# Substitutions in a minibinder for an OmpR/PhoB-type domain

The starting design is a 63-residue helical minibinder that rests its first two helices against the target, an OmpR/PhoB-type domain-containing protein from Ktedonobacterales. All structures here are predicted, and every binding outcome is computed from them, not measured.

Target: MIVSYEDVAQSRPQKHSVSVIGIRWNAKRRTIVIGDRTVTLTPTEYHLLCSLQYGVPITYTDLVRTVYNCALDEKVRIMLDKHIDRIRGKIRGSGIYVYCVLTYGYLLFDELLPEEEG

Starting binder: DMLRERIEPAIVLTEYAKEGKMNKEEVKRLLRYMARYFKIYASEEDAKIFEEEVEKLIKELDQ

This is the structural model for those sequences.
């Protein structure tokens, strides 16, 4: 999906800090770097994590529409949860965490984000 | 657009806490987290607006 020209007016993460939440993104290789770890993701896993990169809870409906191009149903919801579980396994222990906002959707949570410092 | 995308989930989380579906202290932590995260990408003005909205919502949870 296209997020393109509205994003041009808004600064990308790389402008304010490299890895403020500890993630560096490589779209061509479908990899992320957290600290000194390199994590390889499938295309779907990468797209899901990218959809969450702005620290906003995203609904199940919006996630499946964006990543799978379909409507939410019981089968698709199970598939989403399975993909999220695989991402969780790949980034476990990194300080980055995909939090389930019960009955709403998912949120990318950075345990290392300073509380006061911003 | 980006501001609206943060305010809507913040309101939903606050309502969940009021309904007992989520722990109030946990929601306060999430709201503060969202405000800090938004500062990374947002203009200073938009970040301040969202921070103020978060503080209003946290005060609602303290009632």
């Amino acid at each position: 999906m296209i997020v393109s020209y509205e994003d041009v007016a808004q600064s990308r993460p790389q402008k304010h800090s490299v890895s403020v939440i500890g993630i560096r993104w490589n779209a061509k290789r479908r990899t992320i770097v957290i600290g000194d770890r390199t994590v390889t993701l499938t295309p779907t896993e990468y797209h899901l994590l990218c959809s969450l990169q702005y620290g906003v809870p995203i609904t199940y409906t919006d996630l499946v529409r964006t990543v799978y191009n379909c409507a939410l149903d019981e089968k698709v919801r199970i598939m989403l949860d399975k993909h999220i579980d695989r991402i969780r396994g790949k980034i476990r222990g990194s300080g980055i965490y995909v939090y389930c906002v019960l009955t709403y959707g998912y949120l990318l949570f950075d345990e290392l984000l300073p509380e006061e410092e911003g | 657009d980006m501001l609206r995308e943060r305010i809507e989930p913040a309101i939903v989380l606050t309502e969940y806490a009021k309904e007992g579906k989520m722990n109030k202290e946990e929601v306060k932590r999430l709201l503060r987290y969202m405000a800090r995260y938004f500062k990374i990408y947002a203009s200073e003005e938009d970040a301040k607006i969202f921070e103020e909205e978060v503080e209003k919502l946290i005060k609602e949870l303290d009632q």

Binder helix 1 lies along target Y54, V56 and Y104. Helix 2 runs from target Y99, past L107 to D110, toward V20, Y54 and L113. Each candidate is built on and compared with the incumbent, the best design so far. Substitutions always refer to the binder.

## E51K

E51, on helix 3, makes no lasting contact with the target. What does reversing its charge do?

Result: Predicted affinity increases, and E51K is carried forward. The lysine only grazes target E116, so a loose attraction to the target's acidic tail is a plausible explanation.

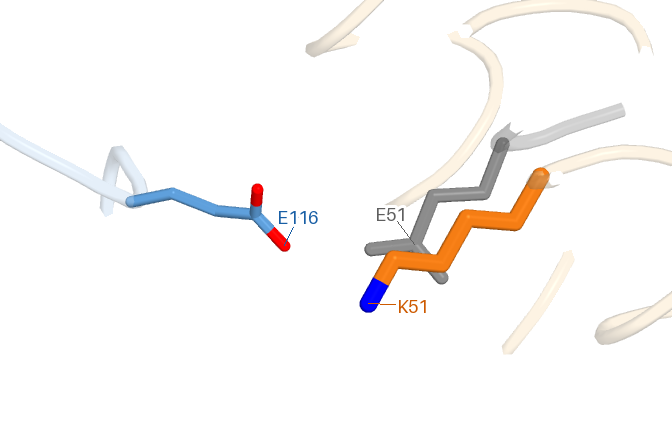
E51K near target E116, with the old side chain gray, the new one orange and target residues blue. The close-ups each come from a single predicted structure, whose polar contacts are dashed; a bond that most other predictions lack is treated as absent in the text.

## L30Q

L30, on helix 2, rests against target Y99. How does a polar glutamine compare?

Result: The candidate is far less likely to bind, by the model, and has no reliable placement on the target. An amide may be a poor match for this largely nonpolar patch.

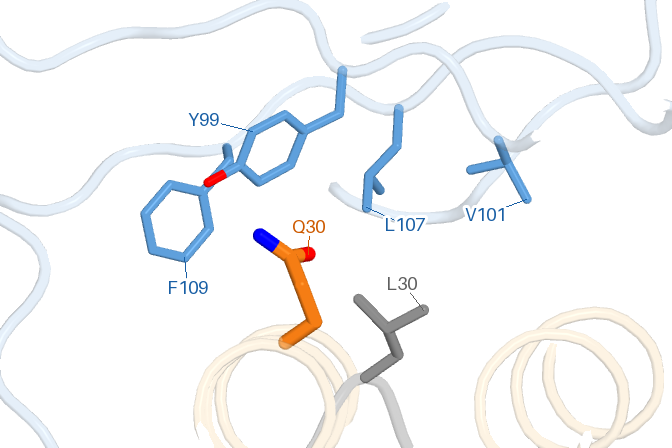
L30Q with target Y99, V101, L107 and F109.

## Y16F + M34K + Y37T

Y16 meets target Y104, and M34 meets P57. Y37 lies among target I21, Q53, Y54, G55 and L113, hydrogen bonding to the Q53 backbone. What follows from changing all three?

Result: Predicted affinity decreases sharply, and the complex cannot be modelled with confidence. Losing the Y37 ring and putting a charge beside P57 are both suspects, but their effects cannot be separated.

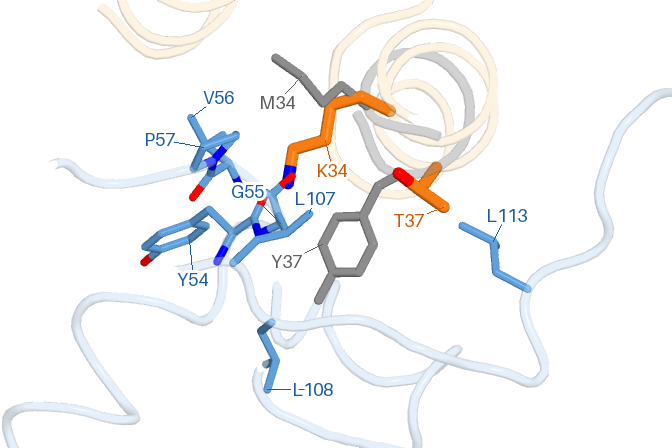
Y37T and M34K, overlaid on the earlier design's pose, with target Y54, G55, P57 and L113.

## I40L

I40, on helix 2, touches target V20. Does its isomer behave differently?

Result: This is a better predicted binder, and I40L joins E51K in the incumbent. Leucine reaches both V20 and L113, probably because it branches farther from the backbone. Binder R6 also gains packing against target Y54, and M34 against V56.

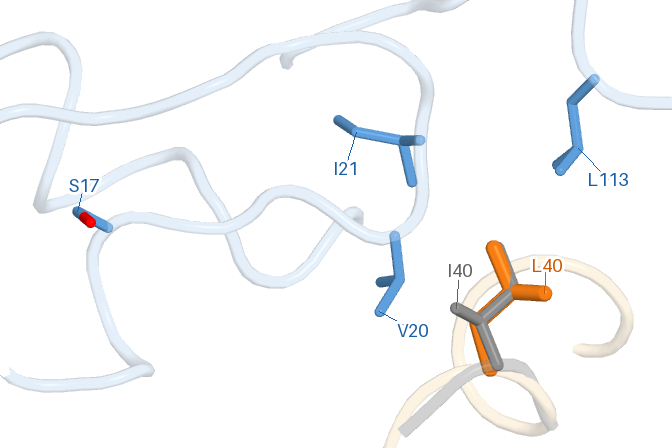
I40L with target V20, I21 and L113.

## L30V

L30 still sits against target Y99. What happens with a smaller hydrophobic residue?

Result: The candidate is predicted to bind much worse. Valine leaves Y99 and only brushes P57 and L107, while the newly gained R6 and M34 contacts disappear. With these neighbours, the shorter side chain seems to leave the interface less well filled.

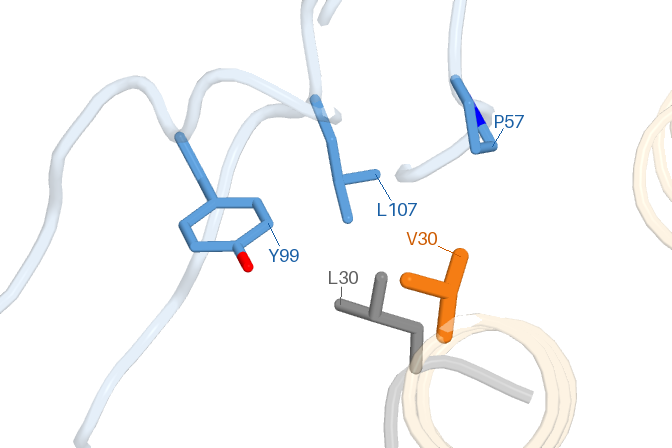
L30V with target P57, Y99 and L107.

## Y33A

Y33, on helix 2, nestles against target L107, F109 and L113 and hydrogen bonds to the backbone of L108 and D110. How does alanine fare here?

Result: It is a far poorer predicted binder, with no dependable pose. A methyl group can supply neither the ring's surface nor its hydroxyl, which suggests that Y33 is an anchor.

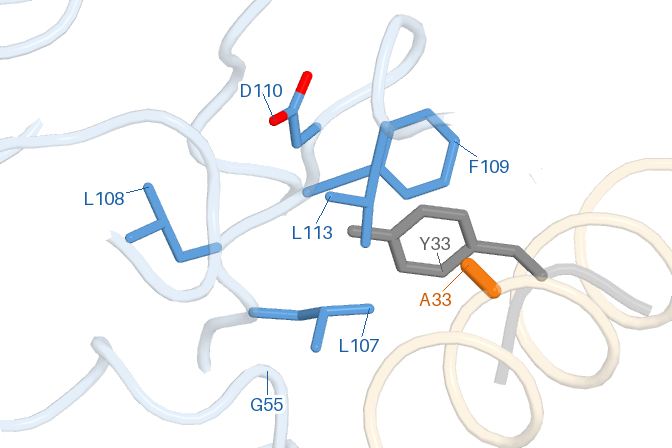
Y33A with target L107, L108, F109, D110 and L113.

## P9Q + R29M + Y41W

P9 contacts target V56, R29 grazes F109, and Y41 lies against Y54 and hydrogen bonds to its backbone. What do these substitutions do together?

Result: They are predicted to diminish binding greatly. Q9 keeps V56 and M29 skims Y99 and F109, but W41 loses the hydrogen bond and only brushes V18 and Y54. Binder V12 also leaves target Y104. Poor seating of the tryptophan is one possible cause.

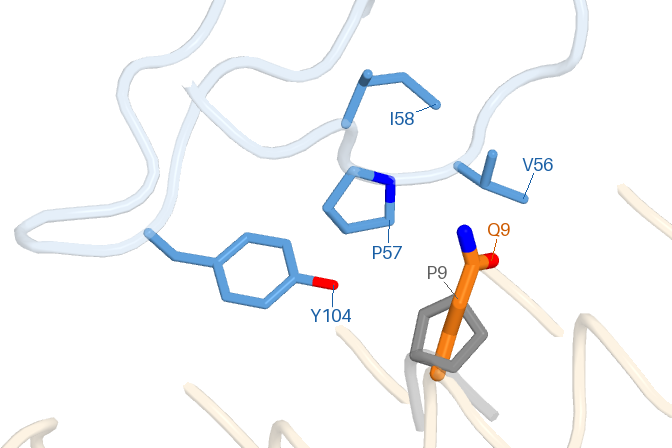
P9Q with target V56, P57 and Y104, the old binder overlaid on the new pose.

## Y33F

Y33 contacts target L107, F109 and L113 and bonds to the L108 and D110 backbone. What changes when only its hydroxyl is removed?

Result: Predicted affinity decreases steeply. F33 still fits among G55, L108, F109, D110 and L113, but both hydrogen bonds are gone. The hydroxyl apparently matters because it satisfies backbone groups that a bare ring would merely cover.

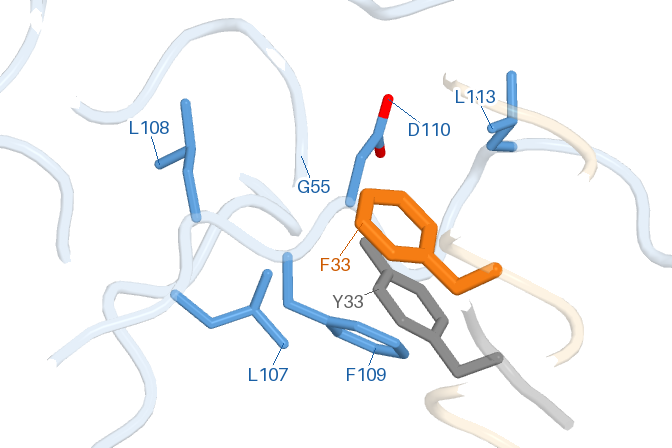
Y33F with target G55, L107, L108, F109, D110 and L113.

## Y37R

Y37 touches target Q53, Y54, G55 and L113, with a hydrogen bond to the Q53 backbone. How does a long, charged arginine compare?

Result: By the model, the candidate is much less likely to bind. R37 forms a salt bridge with D110 and a hydrogen bond to the V20 backbone, yet loses Q53, while R6 loses its packing on target Y54 and M34 on V56. The new polar contacts seem not to replace a well-seated aromatic ring.

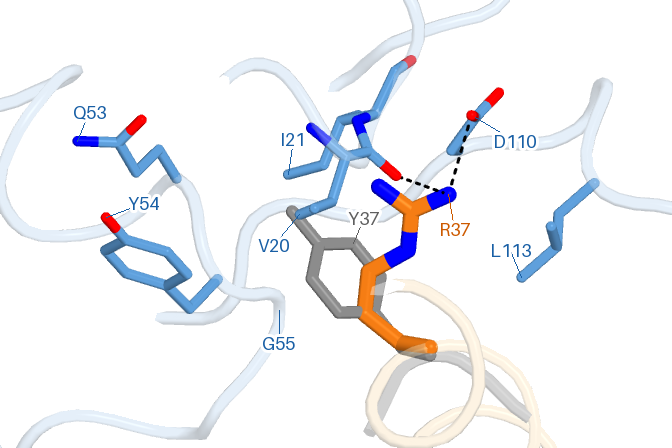
Y37R with target V20, Q53, Y54, G55, D110 and L113.

## P9F + R29Y + R32N

P9 rests on target V56, R29 skims F109, and R32 has no consistent partner. What comes of introducing two aromatics and an asparagine?

Result: The candidate is a much poorer predicted binder, and its placement is uncertain. The rings may crowd the interface, or losing two arginines may reduce attraction to acidic target residues; the cause is unresolved.

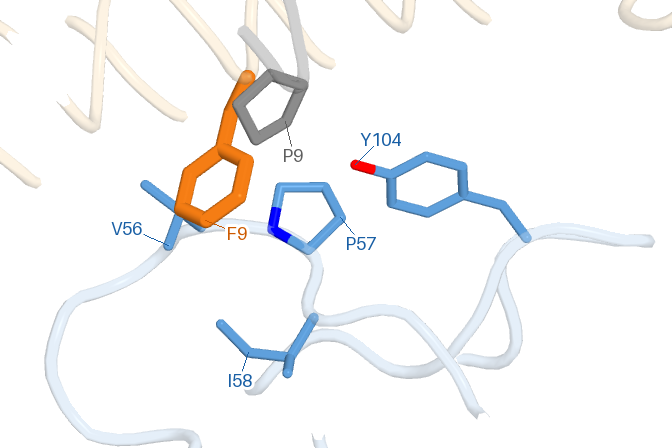
P9F with target V56, P57, I58 and Y104.

## R6N + Y16L + L30V

R6 lies against target Y54 and V56, Y16 against Y104, and L30 against Y99. What happens when all three become smaller?

Result: The combination is predicted to boost binding greatly and becomes the incumbent, retaining E51K and I40L. N6 only grazes V56, L16 keeps Y104, and V30 brushes P57 and L107. Binder M2 now meets target Y54 and M22 moves from V101 to Y104, while V12 loses Y104 and M34 loses V56.

L30V was strongly unfavorable alone, so its surroundings evidently matter. The smaller side chains may let the helices settle differently, but no single substitution can take the credit.

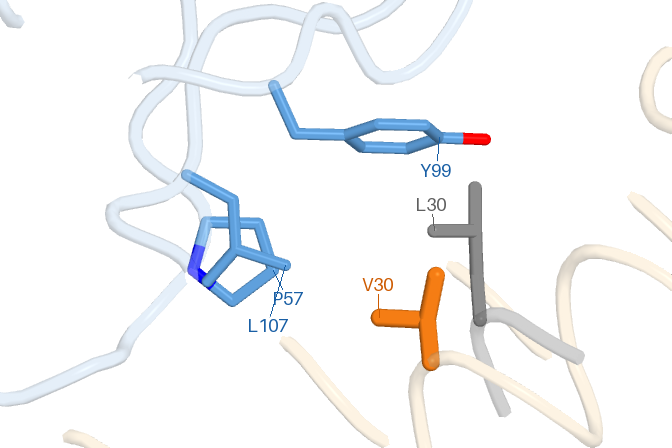
L30V with target P57, Y99 and L107.

## R36Y

R36, on helix 2, lies along target L113 and E115 and hydrogen bonds to the P114 backbone. What does tyrosine do here?

Result: Predicted affinity decreases markedly, and no pose is trustworthy. Arginine's flexible reach and positive charge probably suit this acidic loop better than a rigid ring does.

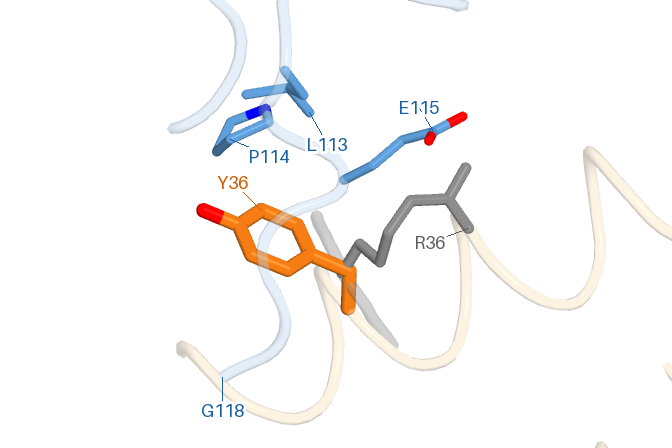
R36Y with target L113, P114 and E115.

## P9I + L16Y + K48E

P9 touches target V56, L16 touches Y104, and K48, on helix 3, has no stable target contact. How does this trio fare?

Result: It is predicted to bind far worse. I9 adds P57 to its V56 contact, Y16 keeps Y104, and the binder's K21 backbone bonds to target T103, while E48 finds no partner. These contacts do not explain the decline.

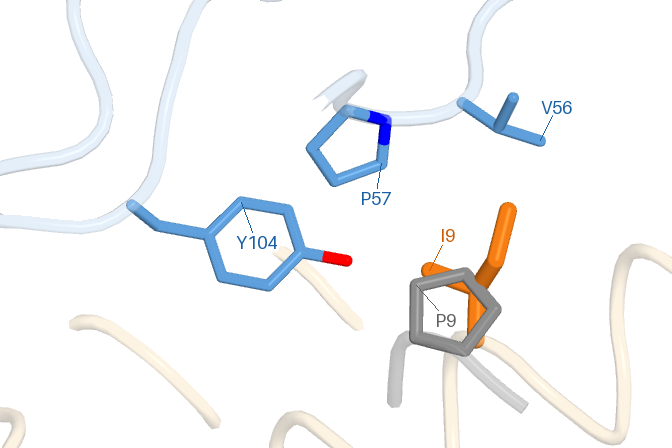
P9I with target V56, P57 and Y104.

## R29W

R29, on helix 2, now just reaches target Y99. What does a large aromatic side chain change?

Result: Predicted affinity is about the same, and the incumbent stays. W29 lies against Y99 and F109, so extra contact here does not necessarily help, perhaps because the position is peripheral.

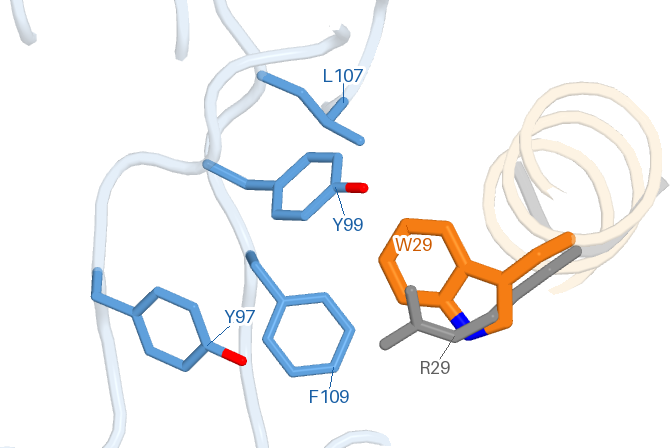
R29W with target Y97, Y99, L107 and F109.

## E26Y + Y37G + L40E

E26 hydrogen bonds to target Y99. Y37 and L40 share V20, I21 and L113, and Y37 also engages Q53 to G55. What is the effect of replacing all three?

Result: The candidate is far less likely to bind, by the model, which finds no convincing arrangement. Glycine removes a ring and can destabilize a helix, while glutamate brings charge to a hydrophobic patch. Either, or the loss of E26, could contribute.

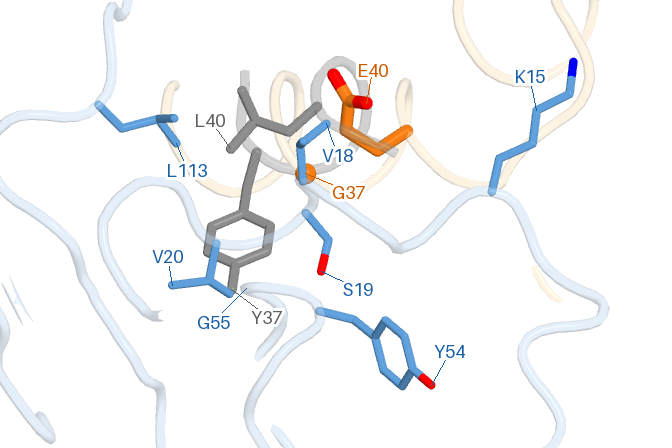
Y37G and L40E with target V20, Y54, G55 and L113.

## E5I + L13Y + M34A

E5 grazes target V56, L13 sits against P57 and Y104, and M34 also meets P57. How does reshaping this region work out?

Result: The changes are predicted to diminish binding severely, leaving the pose in doubt. Tyrosine may crowd P57 while alanine leaves a gap beside it, though neither is tested alone.

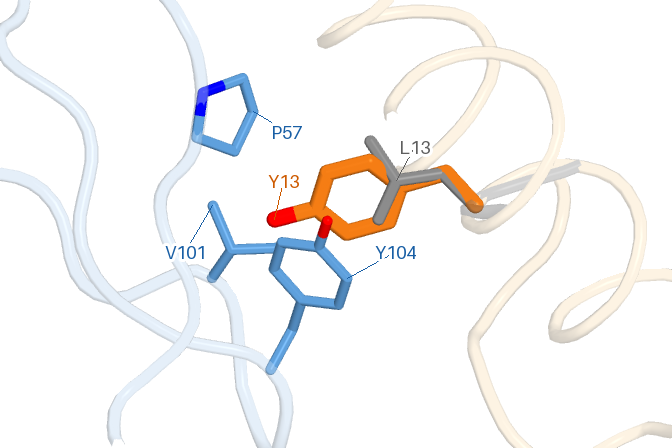
L13Y, overlaid on the earlier design's pose, with target P57, V101 and Y104.

## R29M + R36N + Y41F

R29 skims target Y99, and R36 engages L113 to E115. Y41 rests on target Y54 and bonds to its backbone, while its own backbone bonds to H16. What do three uncharged replacements do?

Result: This is a poorer predicted binder. N36 keeps only L113, and F41 touches Y54 without the hydrogen bonds. Those losses seem to outweigh M29 settling against Y99, a new bond from E26 to the target L102 backbone, and a salt bridge from K51 to target E116.

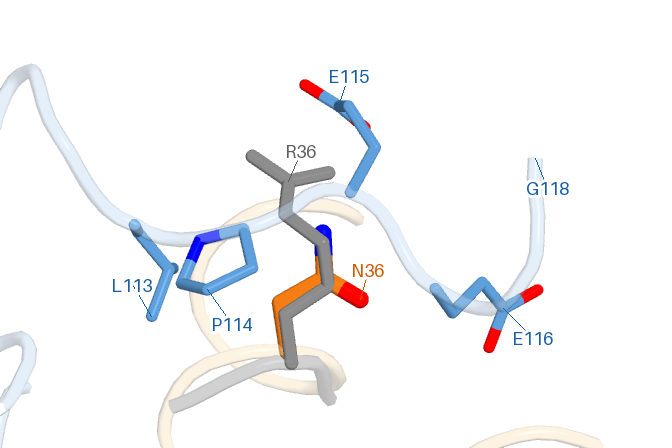
R36N with target L113, P114, E115 and E116.

## N6Y + L16S + L40Y

N6 brushes target V56, L16 contacts Y104, and L40 meets V20, I21 and L113. What results from two tyrosines and a serine?

Result: Predicted affinity decreases substantially. Y6 touches V56 and bonds to the Y54 backbone, but S16 lets go of Y104, and Y40 trades I21 for P114. Despite some added packing along helix 2, M2 loses target Y54, Y37 loses its packing against Q53, and Y41 loses its bond to the Y54 backbone. The new rings may displace useful contacts, and serine may be too small.

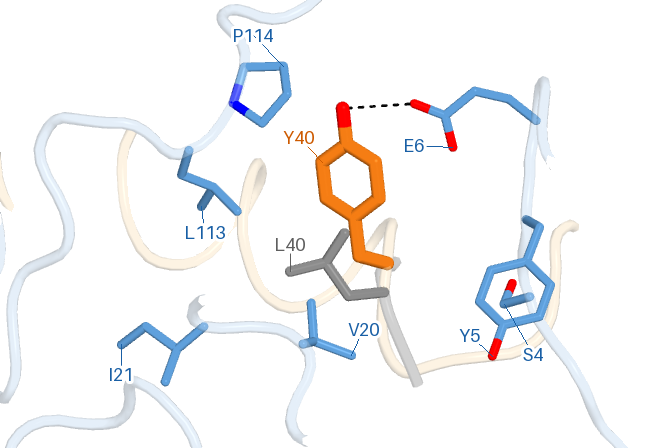
L40Y with target V20, I21, L113 and P114.

## Y41E

Y41 lies against target Y54 and hydrogen bonds with both Y54 and H16. How does glutamate compare?

Result: The candidate is predicted to bind far worse and cannot be placed reliably. Glutamate lacks both the ring and the hydroxyl donor, which probably work together against Y54.

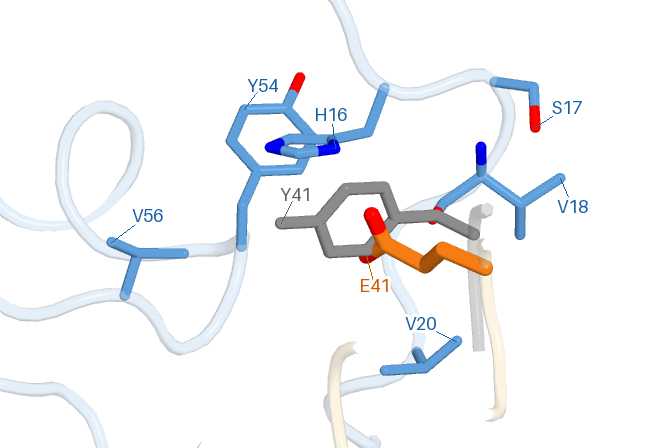
Y41E with target H16, V20, Y54 and V56.

## The best design and the target's preferences

The best design carries R6N + Y16L + L30V + I40L + E51K. It is a far better predicted binder than the start, and its interface is modelled with confidence.

Final binder: DMLRENIEPAIVLTELAKEGKMNKEEVKRVLRYMARYFKLYASEEDAKIFKEEVEKLIKELDQ

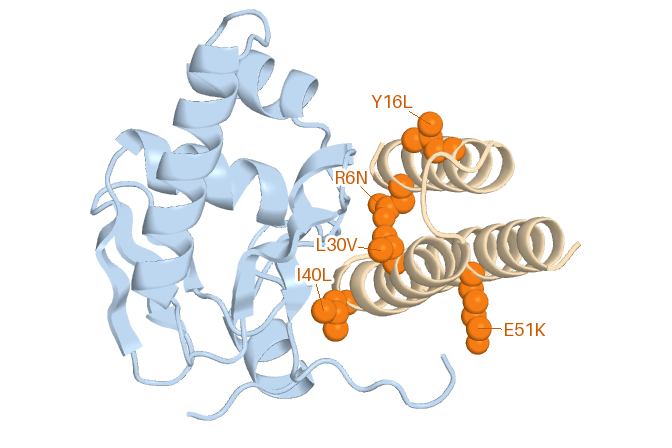
The final complex, with the target pale blue, the binder pale orange and side chains that differ from the start as orange spheres.

The predictions favor a helix 2 that combines packing with hydrogen bonds to the target's backbone. They favor tyrosine at binder position 33 for target L108 and D110, at 37 for Q53, and at 41 for Y54. Arginine at 36 suits the L113 to E115 loop, and leucine at 40 suits V20, I21 and L113. Lysine is preferred to glutamate at 51.

Around target Y54 to P57 and Y104, the favored design presents nonpolar M2, P9, L13, L16, M22 and M34, with E26 bonding to Y99 nearby, although their individual contributions are not isolated. Valine at 30 is favored only in the company of N6 and L16.

The predictions argue against glutamine at 30, removing the hydroxyl at 33, tyrosine at 36, and charged replacements at 37 or 41. They also give no reason to add bulk at 29 simply to gain contact.